Student: The target is a PF10052 family protein from Bacteriovoracales, possibly just one domain of it: MSEELSLPEQLKSQIDRAHWKLLEDHHKRGALLLVSLTEDLVDVGVAIAQDNVQKIKELLDNGHLIRTTEELVAGFDKEENLEFNFIIIQPYVLIQNVKESEDMQ

The starting binder is a nanobody, numbered sequentially along its chain: QVQLVESGGGLVQPGGSLRLSCAASGSDFDVFRWGWYRQAPGEQRESVASMKNSGRTDYADSVKGRFTISRDNAKNTVALQMNSLKPEDTAVYYCHAAVLSSSGREDYWGQGTQVTVSS

Backbone model:
Amino acid sequence: MSEELSLPEQLKSQIDRAHWKLLEDHHKRGALLLVSLTEDLVDVGVAIAQDNVQKIKELLDNGHLIRTTEELVAGFDKEENLEFNFIIIQPYVLIQNVKESEDMQ
Amino acid sequence: QVQLVESGGGLVQPGGSLRLSCAASGSDFDVFRWGWYRQAPGEQRESVASMKNSGRTDYADSVKGRFTISRDNAKNTVALQMNSLKPEDTAVYYCHAAVLSSSGREDYWGQGTQVTVSS
């Protein structure tokens, strides 16, 4: 029997990467949340998965977590080769721009 | 709720091929990660192939180059193409779907389909 992963380990293993075109439908259903590059995607994912209301409120208030708008996604549509790291935590999909160091390879 | 039903198992000679299919019904197909697992008698269930939501795949070393996982979002199906079958591939094969939600990790399993590779 394998040992169960902790929630942070589960989320880290679930980080996926895709072109914007694969993710855009999540905006249409209202599920898409953009995470600032200053935040750790796993840490934000933990807050969402645990319904940490205070942490989520702080992230929303300081703009480090935002619901995507039509204006934002119109900008994404104009960029060629735009990719995001993402985690699905139903009903939400958390996306974060790919850091320049991840693009080096 | 998601229900998974496998089909396509059977008896085949060594070197032969089978295609397993998994039909999914219920909730949104597009949010899941998919996998195929197998279990031989007296053994633990083991991962054979997996596919992330992006479509990226991973395979057990014992099946690399012989098995291919694929999905068809329009038909809500996931398939496992098994080529160059060997007696050690004999097992019950299970379709698996997983997603994380506010209520924790959700794992869904099919009933399994028997694959027997024998001369």

How does it sit?

Tutor: Its CDR2 loop holds the target's strand around Asp16. CDR3 pairs backbone to backbone with the target's Gln90, while CDR1 rests on the target's Gln14, Ile88 and Gln90. Every structure and effect on binding here comes from computation, not experiment.

Student: Each step mutates the baseline, the best binder so far. In CDR1, Val31 packs against the target's Ile88 and Gln90. Does valine 31 to aspartate do anything to binding?

Tutor: Yes, it greatly weakens predicted binding, and no reliable pose emerges. This design may not tolerate a charge replacing that hydrophobic contact.

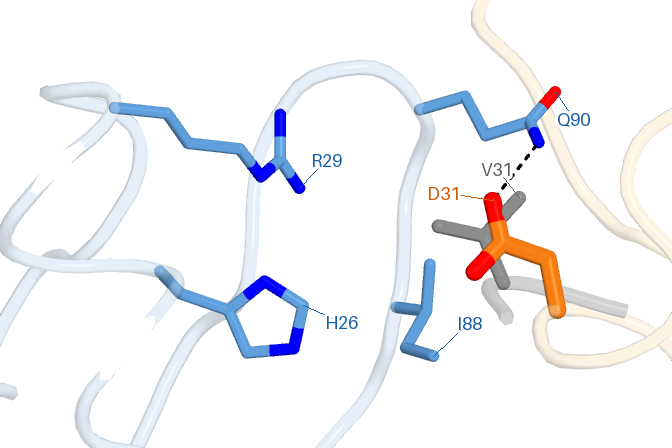
Valine 31 to aspartate near the target's Arg29, Ile88 and Gln90, with the old side chain gray, the new one orange and target residues blue. In every panel, a dashed line is a polar contact in that particular model; the text goes by what most predictions agree on, which may be fewer bonds.

Student: The binder's Lys52 hydrogen-bonds to the target's Ile15 backbone, and Ser101 touches its Gln90. Do valine 31 to isoleucine, lysine 52 to arginine and serine 101 to threonine make a weaker binder?

Tutor: Yes, a weaker one is predicted, with an uncertain pose. Each mutation is conservative but adds bulk, and I can't separate their effects.

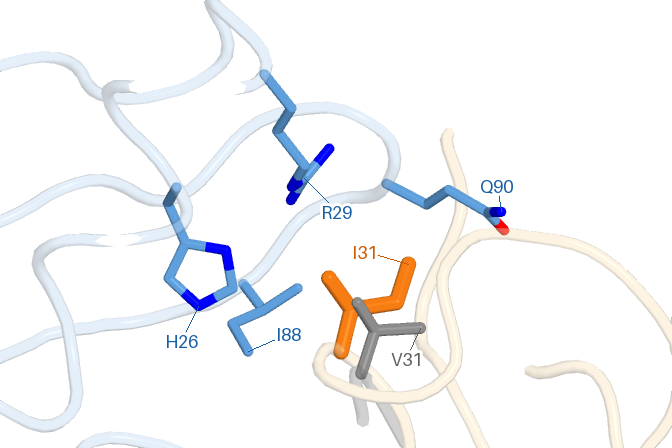
Valine 31 to isoleucine near the target's Ile88 and Gln90.

Student: Arg56 forms a salt bridge with the target's Asp16, and Leu100 lies against its Leu11 and Ile89. Would lysine 52 to histidine, arginine 56 to lysine and leucine 100 to phenylalanine be preferred?

Tutor: No, the baseline is predicted to bind far better. The variant has no dependable placement; shortening both basic residues may loosen the hold around Asp16, or the phenylalanine may fit poorly.

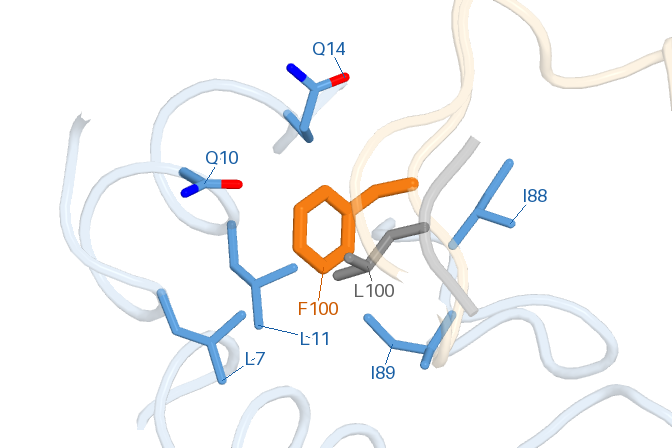
Leucine 100 to phenylalanine near the target's Leu11 and Ile89.

Student: In CDR3, Ser102 grazes the target's Ala49 and Gln90, and Arg105 its Gln10. Do arginine 56 to isoleucine, serine 102 to leucine and arginine 105 to serine leave binding unchanged?

Tutor: No, computed binding goes down, and the pose changes. Leu102 meets the target's Asp25, Ser105 meets its Ile88 and Gln90, and Ile56 holds nothing steadily. Losing the salt bridge may free the binder to move.

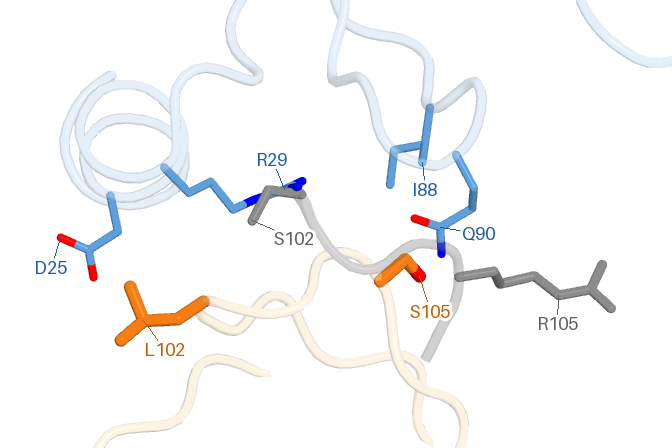
Serine 102 to leucine and arginine 105 to serine near the target's Asp25, Ile88 and Gln90, with the old binder laid onto the new pose.

Student: CDR1's Arg33 leans on the target's Gln14. What would you anticipate from arginine 33 to glutamate with lysine 52 to arginine?

Tutor: A steep predicted decline, without a trustworthy pose. Reversing a charge near the target's acidic Asp16 could hurt, though Arg52 may contribute.

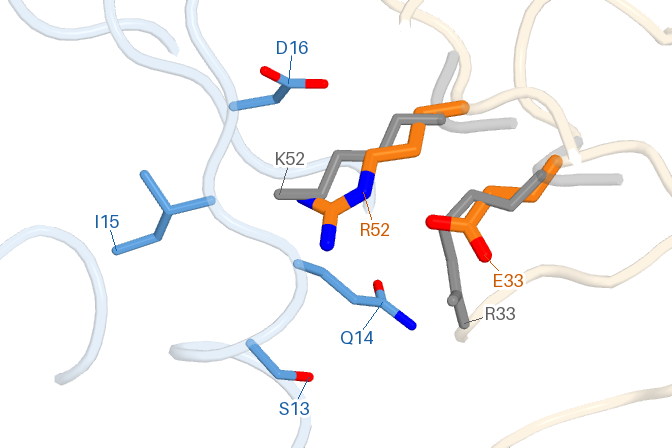
Lysine 52 to arginine and arginine 33 to glutamate near the target's Gln14, Ile15 and Asp16.

Student: CDR2's Ser54 hydrogen-bonds to the target's Asp16 through both backbone and side chain. Does serine 54 to phenylalanine improve or spoil binding?

Tutor: It spoils predicted binding badly, leaving the pose unresolved. The hydroxyl is gone, and a ring probably crowds this spot.

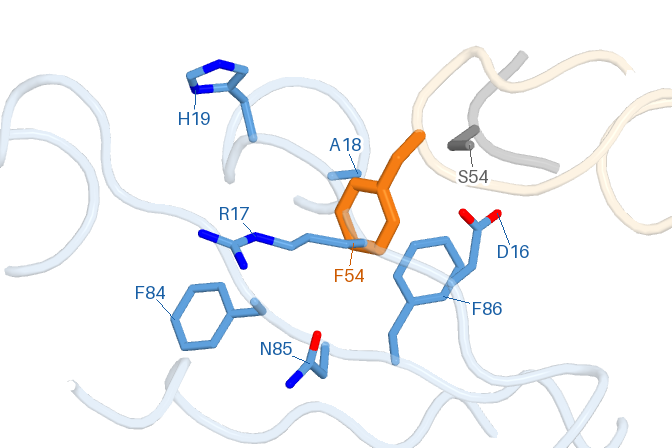
Serine 54 to phenylalanine, laid onto the earlier pose, near the target's Asp16 and Phe86.

Student: Back in CDR3, Leu100 and Ser101 both meet the target's Gln90, and Arg105 skims its Gln10. Do leucine 100 to glutamine, serine 101 to threonine and arginine 105 to lysine affect binding?

Tutor: Yes, they strengthen predicted binding, and all three enter the baseline. Gln100 keeps the backbone bond to Gln90 and the packing on the target's Leu11 and Ile89, and adds its Ala49. Thr101 and Lys105 touch what their predecessors did. Glutamine may suit a partly exposed site, but the credit is shared.

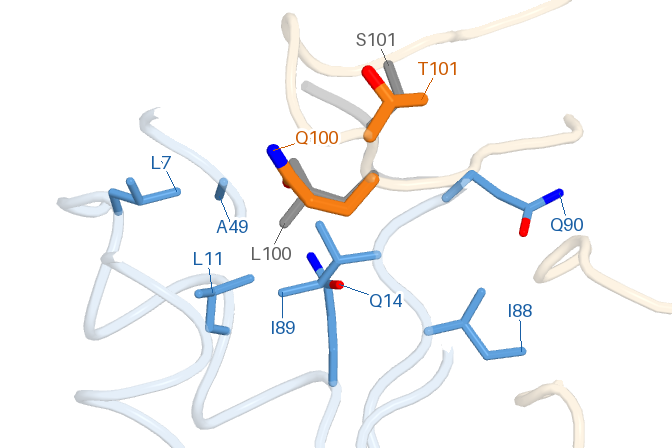
Leucine 100 to glutamine and serine 101 to threonine near the target's Leu11, Ala49, Ile89 and Gln90.

Student: Ser54 now also touches the target's Phe86, and Val99 brushes its Ile88 and Gln90. Do serine 54 to tyrosine and valine 99 to methionine weaken the binder?

Tutor: Yes, severely in the prediction, with no convincing pose. Tyrosine's hydroxyl sits much farther out than serine's, so it probably can't substitute. Methionine's part is unknown.

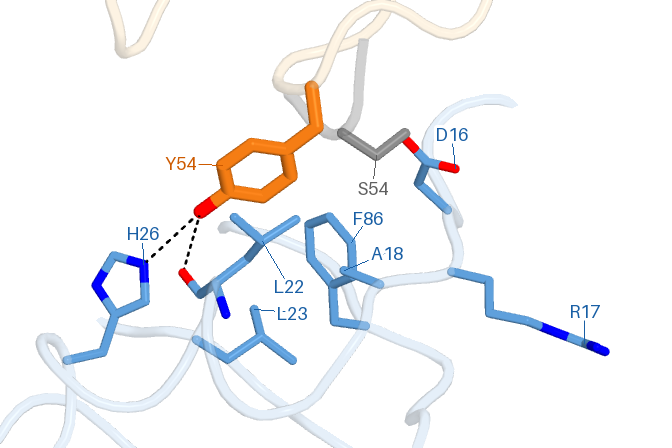
Serine 54 to tyrosine near the target's Asp16 and Phe86.

Student: Ser102 now touches the target's Ile48 and pairs with its Gln90 backbone, as Gln100 does. Would lysine 52 to arginine, glutamine 100 to tryptophan and serine 102 to isoleucine be preferred?

Tutor: No, the baseline is expected to bind far better. Arg52 keeps lysine's contacts, Trp100 spreads over the target's Leu7, Gln10, Leu11 and Gln14, and Ile102 reaches its Pro91 and Tyr92. However, position 100 leaves the target's Ala49 and Ile89, and Arg56 loses its bond to the target's Arg17 backbone. The added bulk may displace the loops.

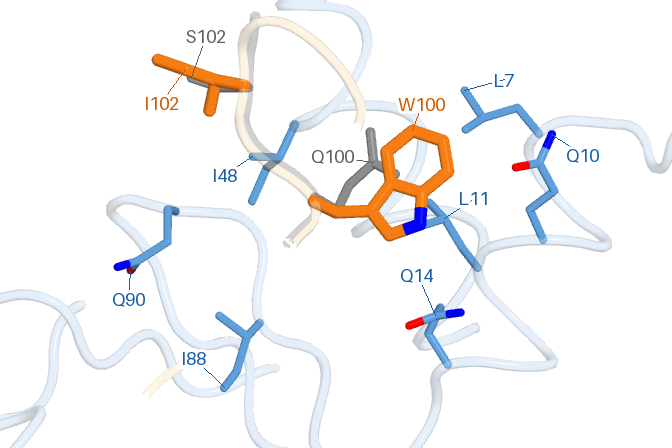
Glutamine 100 to tryptophan and serine 102 to isoleucine near the target's Leu11, Gln14 and Gln90.

Student: Ser54 bonds to the target's Asp16, while Lys105 hardly reaches its Gln10. Do serine 54 to valine and lysine 105 to arginine leave binding unchanged?

Tutor: No, predicted binding drops sharply and the pose is unreliable. I suspect valine, which is fairly small but lacks a hydroxyl, since the starting design accommodates Arg105.

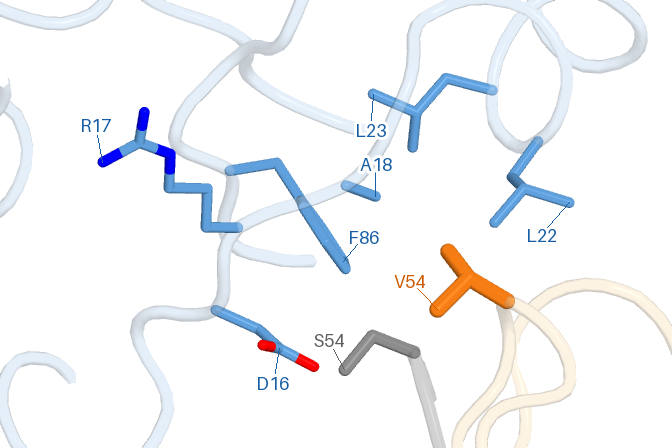
Serine 54 to valine near the target's Asp16 and Phe86.

Student: Gln100 and Thr101 both lie along the target's Gln90. What would you anticipate from glutamine 100 to valine with threonine 101 to tryptophan?

Tutor: A large computed decline, with no settled pose. A shorter, branched residue beside a bulky ring might disturb the backbone pairing.

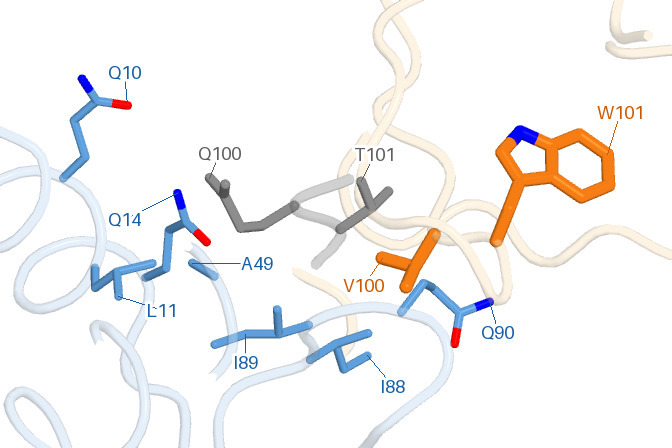
Glutamine 100 to valine and threonine 101 to tryptophan, laid onto the earlier pose, near the target's Leu11, Ile89 and Gln90.

Student: Asn53's backbone bonds to the target's Asp16, and it packs against Phe86 and Ile88 there. Arg56 bonds to the target's Asp16 and Arg17 backbone, though near Arg17's like charge. Do asparagine 53 to isoleucine and arginine 56 to leucine help or harm?

Tutor: They harm predicted binding. Ile53 retains asparagine's contacts, but Leu56 finds no lasting partner and Gln100 leaves the target's Ala49. Arginine's bonds probably outweigh the repulsion.

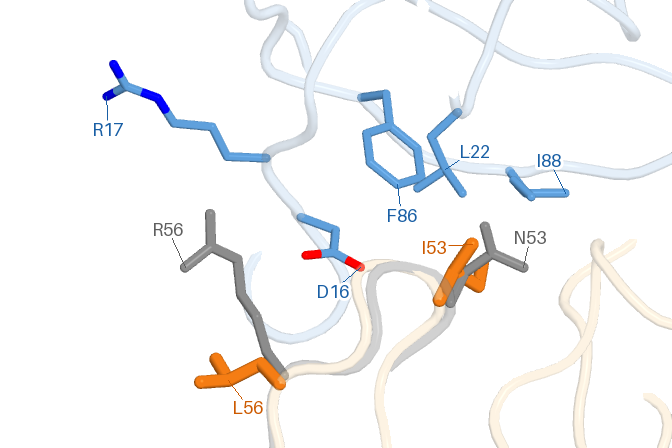
Asparagine 53 to isoleucine and arginine 56 to leucine near the target's Asp16, Arg17, Phe86 and Ile88.

Student: Arg33 now hydrogen-bonds to the target's Gln14, Thr101 touches its Gln90, and Ser103 grazes its Ala49. Do arginine 33 to lysine, threonine 101 to phenylalanine and serine 103 to histidine do anything?

Tutor: Yes, they greatly weaken modelled binding. Lys33 only brushes the target's Ser13, while Phe101 and His103 gain no partners. Gln100 picks up a bond to Gln14 but loses Ala49. Arginine's reach may matter more than charge alone.

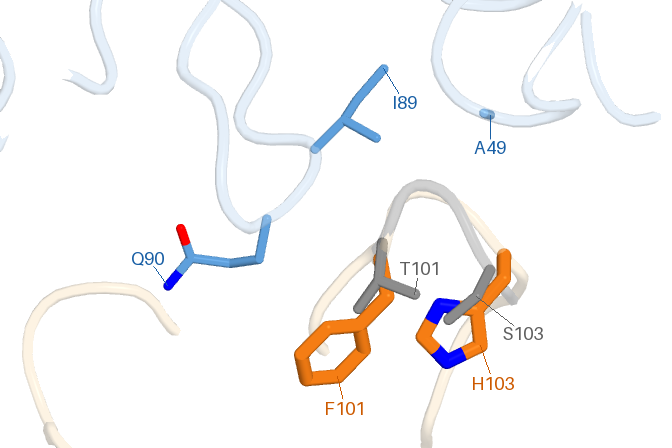
Threonine 101 to phenylalanine and serine 103 to histidine near the target's Ala49 and Gln90.

Student: CDR1's Asp30 has no steady partner, and Ser102 meets the target's Ile48 and Gln90. Do aspartate 30 to glycine and serine 102 to valine make a weaker binder?

Tutor: Not weaker; stronger, by prediction, so both join the baseline. Val102 keeps the backbone bond and trades Ile48 for the target's Pro91 and Tyr92, plausible partners for a small hydrophobic group. Gln100 loses the target's Ala49. Gly30 makes no lasting contact but might help through flexibility or the removed charge.

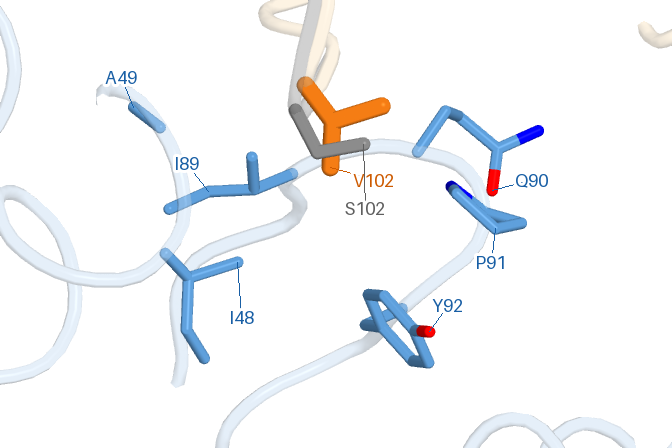
Serine 102 to valine near the target's Ile48, Gln90, Pro91 and Tyr92.

Student: Gln100 still touches the target's Leu11, Ile89 and Gln90. Would glutamine 100 to leucine be preferred?

Tutor: No, the baseline is predicted to bind better. This isolates a preference for glutamine, but leucine makes the same contacts, so they don't explain it.

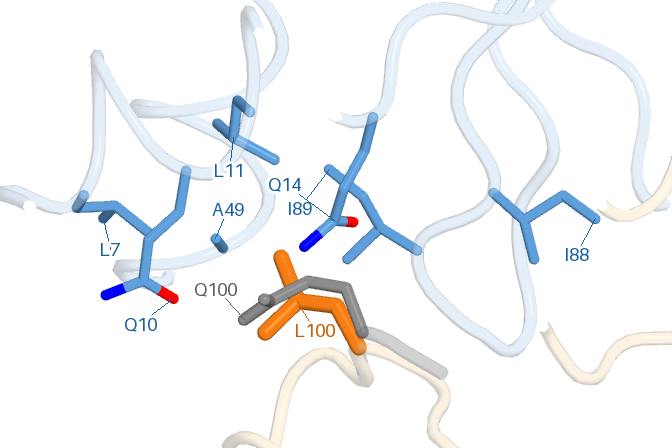
Glutamine 100 to leucine near the target's Leu11 and Ile89.

Student: Ser54 remains against the target's Asp16 and Phe86. Does serine 54 to tryptophan leave binding unchanged?

Tutor: No, predicted binding plunges, and no credible pose remains. As with phenylalanine, bulk and the missing hydroxyl are likely causes.

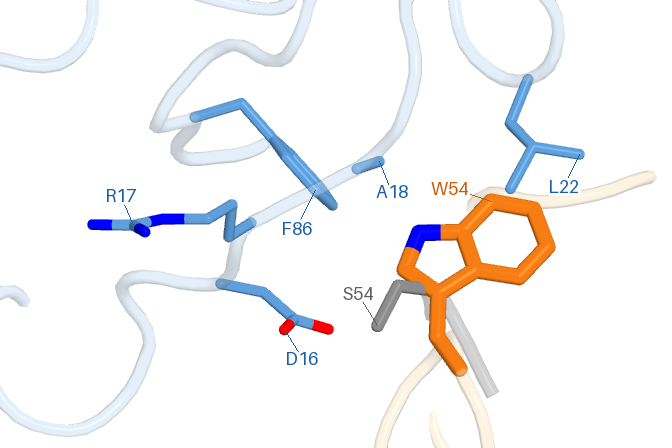
Serine 54 to tryptophan near the target's Asp16 and Phe86.

Student: Asn53 sits on the target's Phe86 and Ile88, and Thr101 on its Gln90. What would you anticipate from asparagine 53 to arginine with threonine 101 to serine?

Tutor: A large predicted decline. Both keep their contacts, Arg53 adds the target's Leu22, and Lys52 gains a bond to its Ser13 backbone, but Ser54 leaves its Phe86. A charge among hydrophobic residues may be costly, though Ser101 could share the blame.

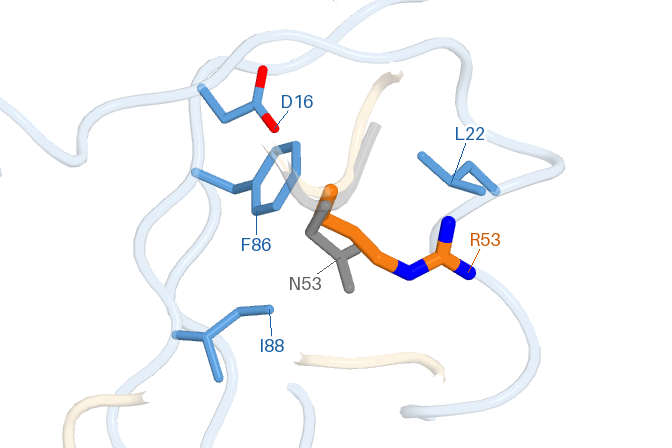
Asparagine 53 to arginine near the target's Leu22, Phe86 and Ile88.

Student: Val31 still packs against the target's Ile88 and Gln90. On this baseline, does valine 31 to aspartate improve or spoil binding?

Tutor: It improves predicted binding and is carried forward. Asp31 keeps that packing, hydrogen-bonds to Gln90 and forms a salt bridge with the target's Arg29. Val99 settles against Gln90, while Asn53 leaves the target's Phe86. The opposite result in the starting design shows that context matters: perhaps removing the neighboring Asp30, or steadying CDR3, lets this charge be useful.

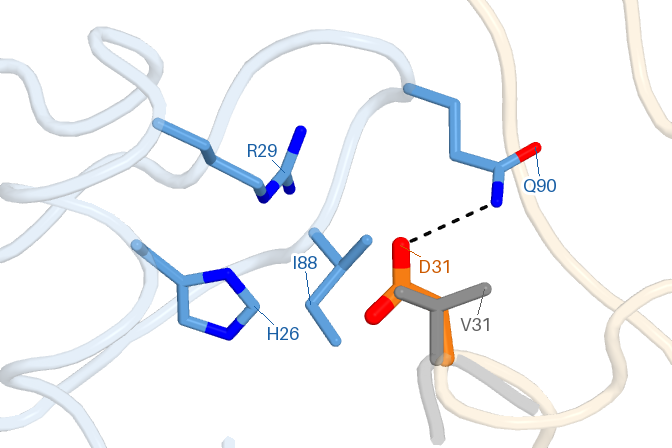
Valine 31 to aspartate near the target's Arg29, Ile88 and Gln90.

Student: Ser54 bonds to the target's Asp16, and Val99 now rests on its Gln90. Do serine 54 to asparagine and valine 99 to proline affect binding?

Tutor: Yes, they greatly weaken predicted binding and leave the pose in doubt. Asparagine may be too long despite its polarity, and proline could distort CDR3's backbone.

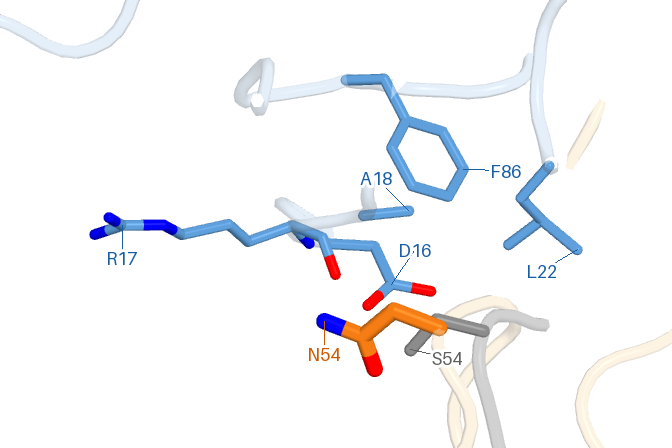
Serine 54 to asparagine, laid onto the earlier pose, near the target's Asp16 and Phe86.

Student: Which design is best overall?

Tutor: The one carrying Gly30, Asp31, Gln100, Thr101, Val102 and Lys105: QVQLVESGGGLVQPGGSLRLSCAASGSDFGDFRWGWYRQAPGEQRESVASMKNSGRTDYADSVKGRFTISRDNAKNTVALQMNSLKPEDTAVYYCHAAVQTVSGKEDYWGQGTQVTVSS

It is predicted to bind far better than the start, with a confidently modelled interface where framework Trp109 also touches the target's Met1.

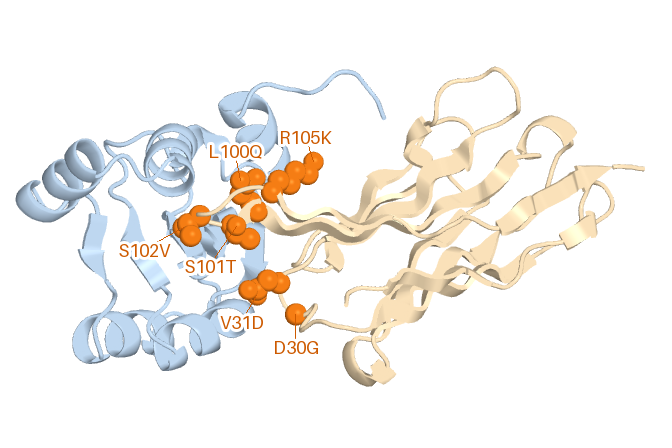
The final complex, target pale blue and binder pale orange, with side chains that differ from the start as orange spheres.

Student: So what does this target want?

Tutor: Around its Asp16, the predictions favor the binder's Lys52, Asn53, little Ser54 with its hydroxyl, and salt-bridging Arg56, plus Arg33 reaching the target's Gln14. Along its Gln90, they favor CDR3 backbone pairing with polar Gln100 and compact Thr101 and Val102. Facing its Arg29, they favor Asp31, though only with the other retained mutations present. They disfavor replacing Ser54, hydrophobic residues at 56 and aromatic rings at 100 or 101, although much of that evidence comes from combined mutations.